# Design review of an antibody Fv against a PRC-barrel protein

The target was a PRC-barrel domain-containing protein from Rhodobacterales.

Target sequence: MTTGNHNLIAANDVSGTAVYGADNSKVGSIDRVMIDKRSGKVAYAVMTFGGVLGIGGSERPVPWNTLTYDTDLGGYKTSITEDQLKTAPQSQSGWENDRDWETRTHQTYGTQPYWI

Starting Fv, with its heavy and light chains each numbered sequentially: VH: QVQLTESGPGLVAPSQSLSITCTVSGFIRHRYEDHWVRQPPGKGLEWLVVIGFGDETWYNSALKSRLSISKDNSKSQVFLKMNSLQTDDTAMYYCARVRRDHYWGQGTTLTVSS VL: DIELTQSPATLSVTPGDSVSLSCRASQSINEGVHWYQQKSHESPRLLIKYASTLLSGIPSRFSGSGSGTDFTLSINSVETEDFGMYFCQQVANQNFTFGGGTKLEIK

Predicted structure:
């Protein structure tokens, strides 16, 4: 007897998924995910915050473990605060290869780095 | 090979209404938003409206009273309506489907003239 | 409403020159700027999203920088295919306003 895992999402389908704040209002959406090549773990979501109805705004890479899927909302909830977004290190070109930037980012969001 | 094609009336008299259709062909596996943008001859771009994947809408505040957007997913079509046309509504009208990828139509010209 | 001021209005260069195009917002919009190219008789083409993220398929000679109110699109070693109009668009809030554009033309 084999029961499949029904909690999977195709990586392409993560793009455009809504992100909700603590009050269940839509605060943004996911553009793409960044996967650690060696471990296969999802390390970051590149997502928008602000804008209008979750459209536009600012794009930020955030640690994946700041997001929790909520089946009732059909999207992700985030504990990320406005203050964390304001103080997070800016993501310049090549940020995904910058371990110092990655460390500061995890410190800002209070998350354990995926490489530990 | 996603393609967007705008179709509209071409020439319309002042005070009349406009209806433009954006037809989308090709398959997209991710969520998206649809925008309308216009460009008067020889001038810059003006954003008009967006309809989100979940049908949420947001309008340019200066034009909101005259605009509406809707879509028919079964026909892969997005519709723009604009009431009370004036000669300065003469422009090229573009639809765009965006999110991860950005696809633009070739545009359709609207001329508002007697 | 957020206004975007692009400068210069026209920039005349010789192929091979490196150039910078400016977009200034009337209030802080963080990184909420997109950059578009529009060649004559063509639809706009997105080059840079969120100030600095280069879209796939866009040549690496294009780059974007800036945050807050001052944004720059840079083209290293302009090629003949790069001549045309360039627009910035704010996507931070409200009306997603475009700037007035910069025409890049051959000297």
């Amino acid at each position: 007897m084999t029961t499949g895992n029904h909690n999977l999402i195709a990586a392409n389908d993560v793009s455009g998924t809504a992100v909700y704040g603590a009050d269940n209002s839509k605060v943004g959406s996911i553009d793409r995910v960044m996967i650690d090549k060696r471990s296969g773990k999802v390390a970051y979501a590149v997502m928008t915050f602000g804008g209008v109805l979750g459209i536009g705004g600012s794009e930020r890479p955030v640690p994946w473990n700041t997001l929790t899927y909520d089946t009732d909302l059909g999207g992700y909830k985030t504990s990320i605060t406005e203050d964390q977004l304001k103080t997070a290190p800016q993501s310049q070109s090549g940020w995904e290869n910058d371990r110092d930037w990655e460390t500061r980012t995890h410190q800002t969001y209070g998350t354990q780095p995926y490489w530990i | 090979q996603v393609q967007l094609t705008e179709s509209g009336p071409g020439l319309v008299a002042p005070s009349q209404s406009l209806s433009i259709t954006c037809t989308v062909s090709g398959f997209i596996r991710h969520r998206y938003e649809d925008h309308w943008v216009r460009q008067p001859p020889g001038k810059g771009l003006e954003w008009l409206v967006v309809i989100g994947f979940g049908d949420e809408t947001w309008y340019n505040s200066a034009l909101k009273s005259r605009l509406s957007i809707s879509k028919d997913n079964s026909k892969s079509q997005v519709f723009l309506k604009m009431n009370s046309l004036q000669t300065d509504d003469t422009a090229m009208y573009y639809c765009a489907r965006v999110r991860r990828d950005h696809y633009w139509g070739q545009g359709t010209t609207l001329t508002v003239s007697s | 409403d957020i206004e975007l001021t692009q400068s210069p209005a026209t920039l005349s260069v010789t192929p091979g020159d490196s150039v910078s195009l400016s977009c200034r917002a009337s209030q802080s919009i963080n990184e909420g700027v997109h950059w578009y190219q529009q060649k004559s008789h063509e639809s706009p083409r997105l080059l840079i999203k969120y100030a600095s993220t280069l879209l796939s398929g866009i040549p690496s000679r294009f780059s974007g920088s800036g945050s807050g109110t001052d944004f720059t699109l840079s083209i290293n070693s302009v090629e003949t295919e790069d001549f045309g109009m360039y627009f910035c668009q704010q996507v931070a809030n409200q009306n997603f306003t475009f700037g007035g554009g910069t025409k890049l033309e051959i000297k």

All structures and binding changes reported here were predicted by computation, not observed.

Step 1. Were the binder to take on heavy H30N with light E31Y, T53E and N93F, the predicted result would be a loss of binding. The variant had no reliable pose. Tyrosine could not keep light E31's salt bridge to target R60, a plausible cost, though not separable from the others. The starting design remained the reference.

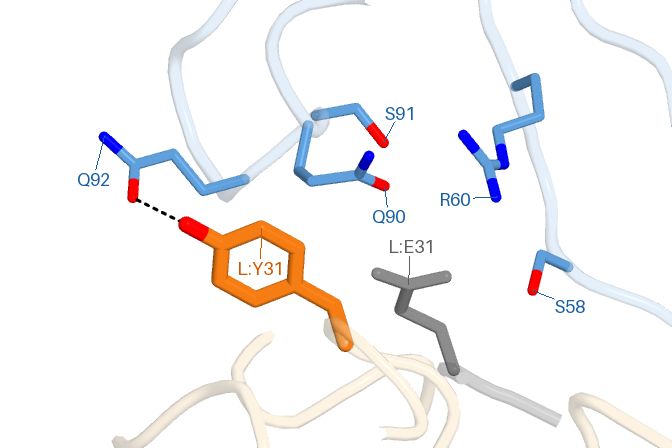
Light E31Y near target S58, R60 and Q90, with the old side chain gray, the new one orange and target residues blue. Throughout, dashed lines are the polar contacts of just the one model drawn; some don't hold up in repeat predictions, and the text doesn't count them.

Step 2. Heavy R100W with light Y50S was predicted to be an affinity-reducing change. Heavy R100 had hydrogen-bonded to target N12, while light Y50 had lain against target T48 and G56 through E59. The new pose was uncertain, but serine probably could not cover the surface that the ring had.

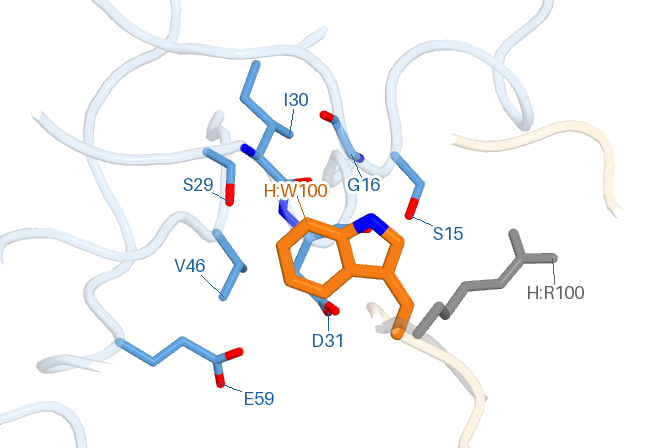
Heavy R100W, laid onto the reference pose, near target S15, S29 and D31.

Step 3. Introducing heavy R29H and G54E increased predicted affinity, and this variant became the reference. Heavy H29, like the arginine, only grazed target N12 and D13, whereas heavy E54 hydrogen-bonded to target Y20 where glycine had made no lasting contact. Elsewhere, heavy R99 traded its hydrogen bond to target S29 for one to the target N12 backbone, heavy R31 bonded to the target G74 backbone, and light T53 bonded to target E59. This wider polar network may have explained the gain.

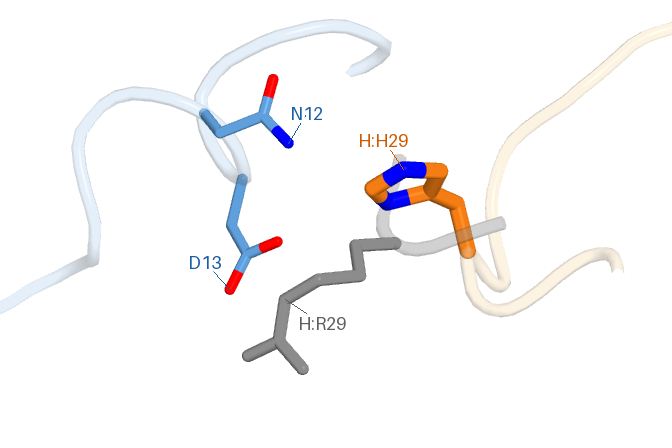
Heavy R29H beside target N12 and D13.

Step 4. For heavy E33D with light G32T, predicted affinity fell sharply relative to the reference. Heavy E33 had rested on target I55, and light G32 had skimmed target G57 and S58. A branched threonine may have crowded that stretch, but there was no dependable pose to show it.

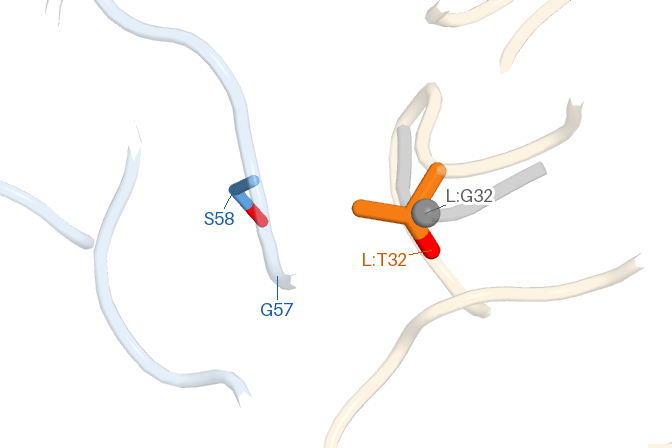
Light G32T beside target G57 and S58.

Step 5. The predicted outcome of heavy V50I with light T53G was a loss of binding. Isoleucine kept valine's contact with target I55, but glycine gave up light T53's hydrogen bond to target E59. The bonds from heavy R31 to target G74 and heavy E54 to target Y20 also disappeared, suggesting that the cost lay in polar contacts.

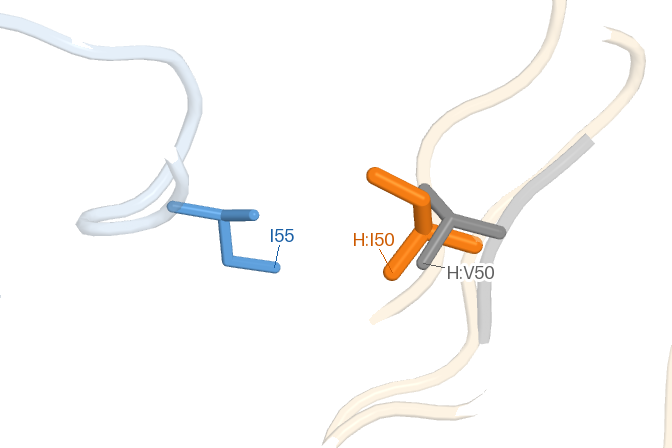
Heavy V50I beside target I55.

Step 6. Were the binder to take on heavy T57I and light E31D, binding would be expected to improve. Heavy 57 stayed at the fringe of target L53. At light 31, the shorter acid exchanged a salt bridge to target R60 for contact with target S58 and a hydrogen bond to the target E59 backbone. That fit may have outweighed light V91's lost contact with target G56. Both substitutions were carried forward.

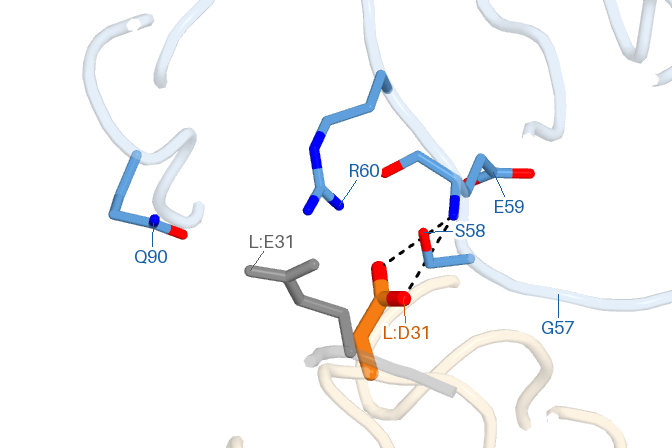
Light E31D near target S58, E59 and R60.

Step 7. Heavy I57T and R100Y with light D31Y and A92F made a strongly affinity-reducing change in the prediction. Heavy R100 had leaned on target R32 despite their like charges, and light A92 had sat near target G51 and G57. No credible pose emerged. The aromatic rings may have been too bulky, and tyrosine may have undone light D31's fit against target S58 and E59.

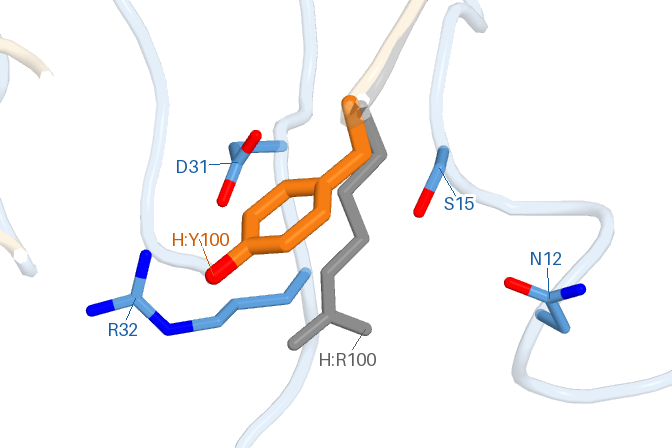
Heavy R100Y, laid onto the reference pose, near target N12, S15, D31 and R32.

Step 8. Introducing light K49R and Y50S greatly decreased predicted affinity. Light K49 had formed a salt bridge with target D31, and arginine preserved the necessary charge. Removal of the light Y50 ring was therefore the likelier cause, although the complex could not be placed with confidence.

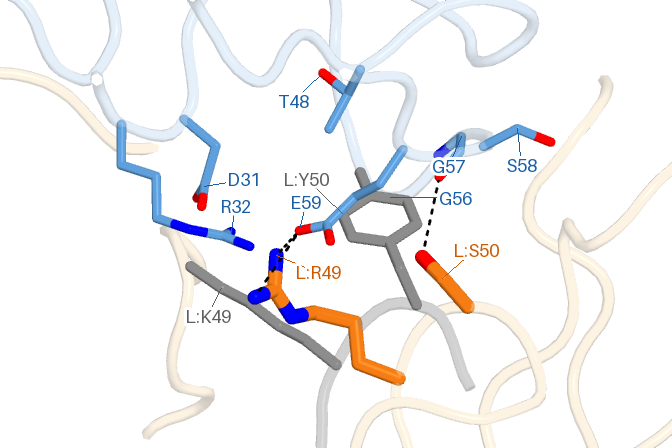
Light Y50S and K49R near target D31, R32, T48 and G56 through E59.

Step 9. For heavy V50M and R100K with light D31E and Y50L, computed affinity fell far below the reference. The old side chains had touched target I55, R32, T48 and G57 through E59, and the new contacts were unresolved. Leucine may have been a poor stand-in for a flat ring, but the other substitutions could also have contributed.

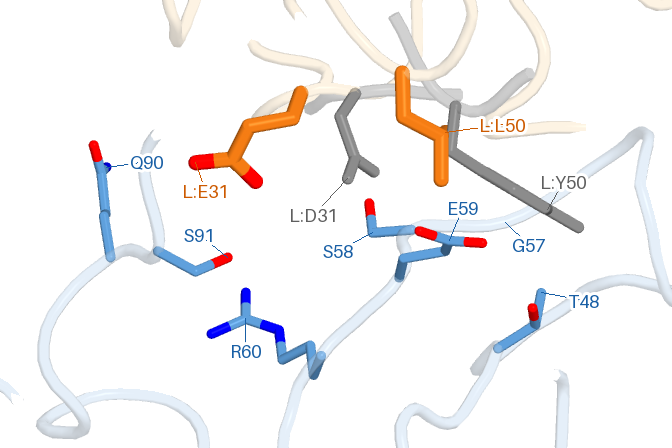
Light Y50L and D31E near target T48 and G57 through R60.

Step 10. The modelled outcome of heavy E33F, V50A and G52E with light F96A was a large loss of binding. The original residues had surrounded target I55, with light F96 also meeting target V52. No pose was trustworthy, but the alanines probably stripped nonpolar cover from this loop while the other substitutions added bulk nearby.

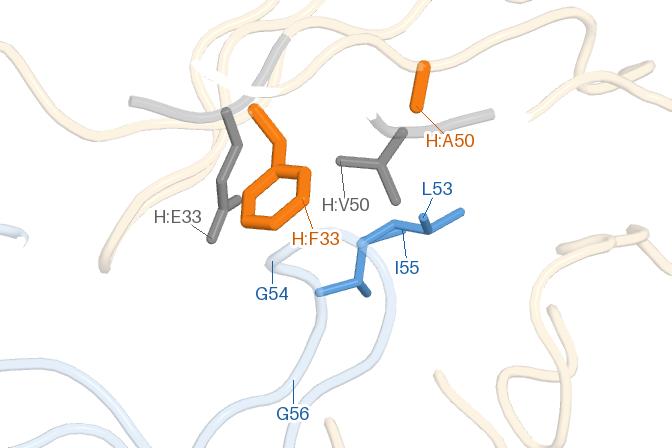
Heavy E33F and V50A near target L53 through G56.

Step 11. Were the binder to take on heavy R99Q and light Y50I, a large loss of binding would be expected. Heavy R99 had hydrogen-bonded to target N12 and to the backbone of target N12 and S15. The variant's placement was uncertain. Glutamine offered less reach and fewer donors, and isoleucine lacked tyrosine's flat face, so either could have mattered.

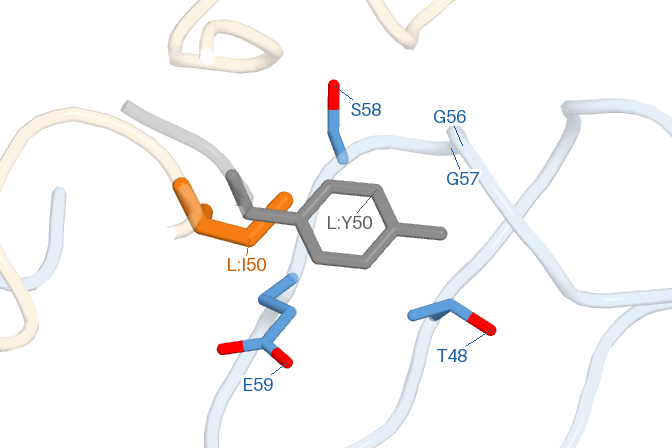
Light Y50I near target T48 and G56 through E59.

Step 12. Light Y50A with light F96L was computed to be a strongly affinity-reducing change. It removed the rings that had met target T48 and G57 through E59 in one place and target V52 and I55 in another. Lost packing was a reasonable inference, though no settled pose supported it.

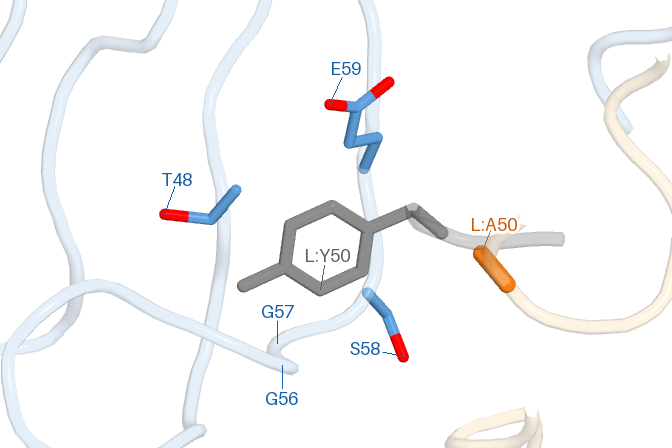
Light Y50A near target T48 and G56 through E59.

Step 13. Introducing heavy E33N and W58A with light I29T and N30D increased predicted affinity, giving a new reference. Light N30 had only brushed target S58 and R60, whereas aspartate formed a salt bridge with R60 and hydrogen bonds with target S58 and Q90. Light D31 also paired with target R60, and heavy R100 regained its bond to target N12. Heavy N33 kept contact with target I55, and light T29 scarcely reached target S58. The gains apparently outweighed the loss of heavy W58's packing against target V52 and of the salt bridges from heavy E54 and E56 to target K26.

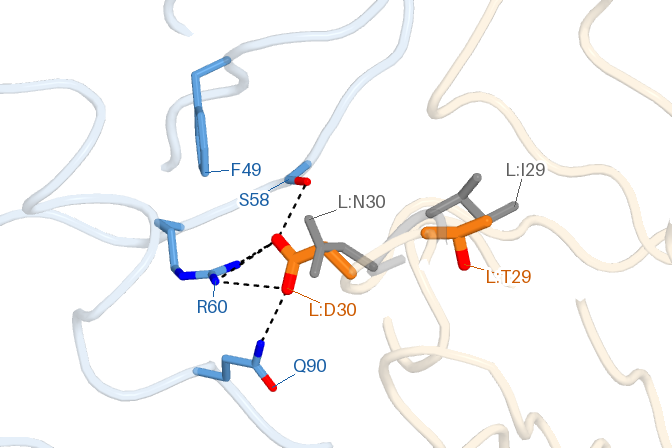
Light N30D and I29T near target F49, S58, R60 and Q90.

Step 14. For heavy R99K with light S52Y, V91T and F96L, predicted affinity fell relative to the reference. Light Y52 extended serine's contact with target S93 to S91, Q92 and W95, and light T91 added a hydrogen bond to the target G57 backbone. However, heavy K99 bonded to the target S15 backbone in place of N12, heavy R100 also let go of target N12, and light L96 lost the ring's close fit against target V52 and I55. Those losses seemed to count for more.

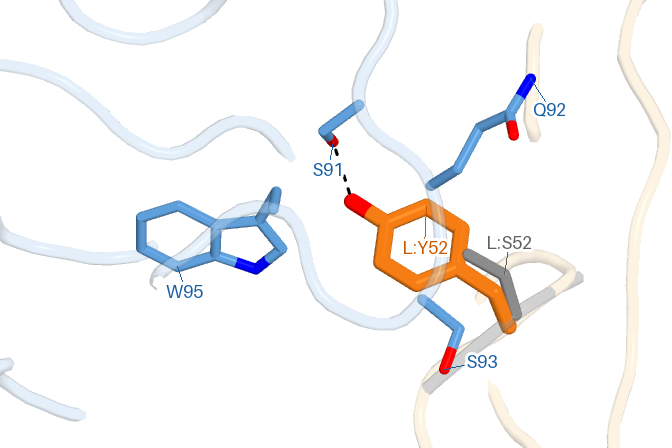
Light S52Y near target S91, Q92, S93 and W95.

Step 15. The predicted outcome of heavy R100G with light D30M, D31S and T53I was a large loss of binding. Light S31 kept the hydrogen bond to the target E59 backbone, but neither it nor light M30 could form a salt bridge with target R60. The hydrogen bonds from light 30 to target S58 and Q90, light 53 to target E59, and heavy 99 and 100 to the target N12 side chain also went. This broad removal of polar contacts probably explained the drop.

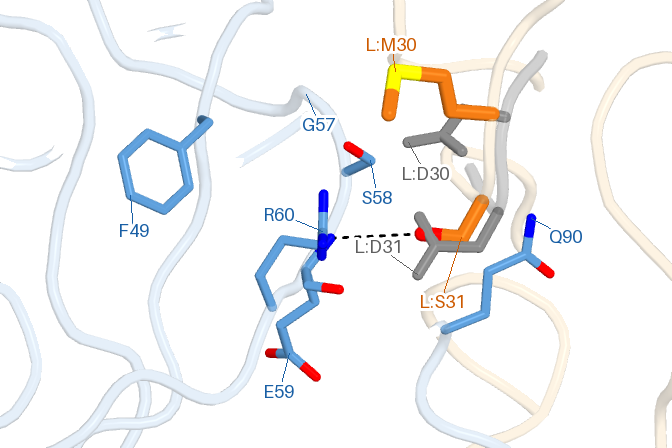
Light D30M and D31S near target S58, E59, R60 and Q90.

Step 16. Were the binder to take on light D30N and F96P, the predicted result would be weaker binding. Asparagine hydrogen-bonded to target S58 and R60 but lacked the salt bridge and the bond to target Q90. Proline touched target I55 but not V52, and heavy V50 and E56 lost their contact with target I55. Both charge and packing may have contributed.

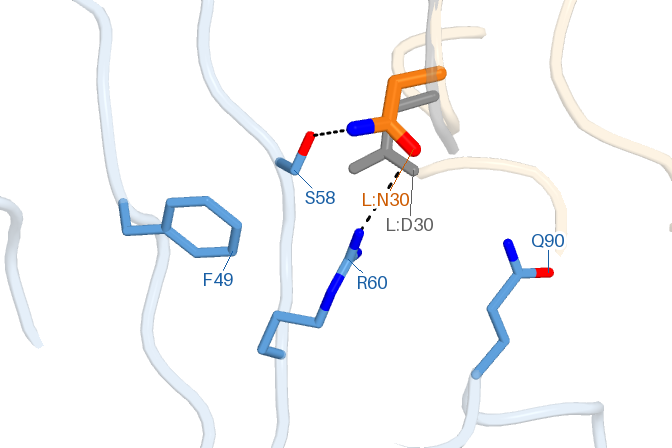
Light D30N near target F49, S58, R60 and Q90.

The best design was that of step 13, with a confident modelled interface and far better predicted binding than the start. It carried heavy R29H, E33N, G54E, T57I and W58A, and light I29T, N30D and E31D.

Final sequence: VH: QVQLTESGPGLVAPSQSLSITCTVSGFIHHRYNDHWVRQPPGKGLEWLVVIGFEDEIAYNSALKSRLSISKDNSKSQVFLKMNSLQTDDTAMYYCARVRRDHYWGQGTTLTVSS VL: DIELTQSPATLSVTPGDSVSLSCRASQSTDDGVHWYQQKSHESPRLLIKYASTLLSGIPSRFSGSGSGTDFTLSINSVETEDFGMYFCQQVANQNFTFGGGTKLEIK

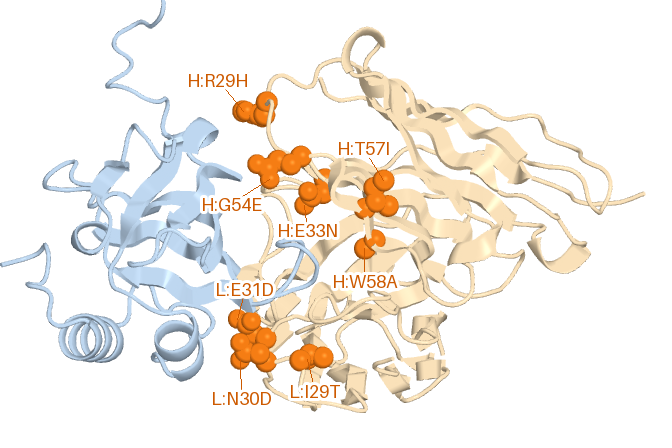
The final complex, with the target pale blue, the binder pale orange and side chains that differ from the start as orange spheres.

No substitution was tried alone, so the target's preferences were inferred from combinations. The predictions favored short acids at light 30 and 31, facing target S58 through R60, and arginines at heavy 99 and 100, donating hydrogen bonds to target N12. They favored tyrosine at light 50 across target T48 and G56 through E59, and phenylalanine at light 96 with valine at heavy 50 around the nonpolar target loop bearing V52 and I55. Light K49 paired with target D31, light T53 bonded to target E59, and the light V91 backbone bonded to target G57 in support.

Heavy W58 and the salt bridges to target K26 appeared dispensable when other contacts were gained. The predictions argued against replacing the light 50 or 96 rings with nonaromatic residues, putting neutral residues at light 30 or 31, removing the light 53 hydroxyl, or exchanging heavy R99 or R100, even for lysine.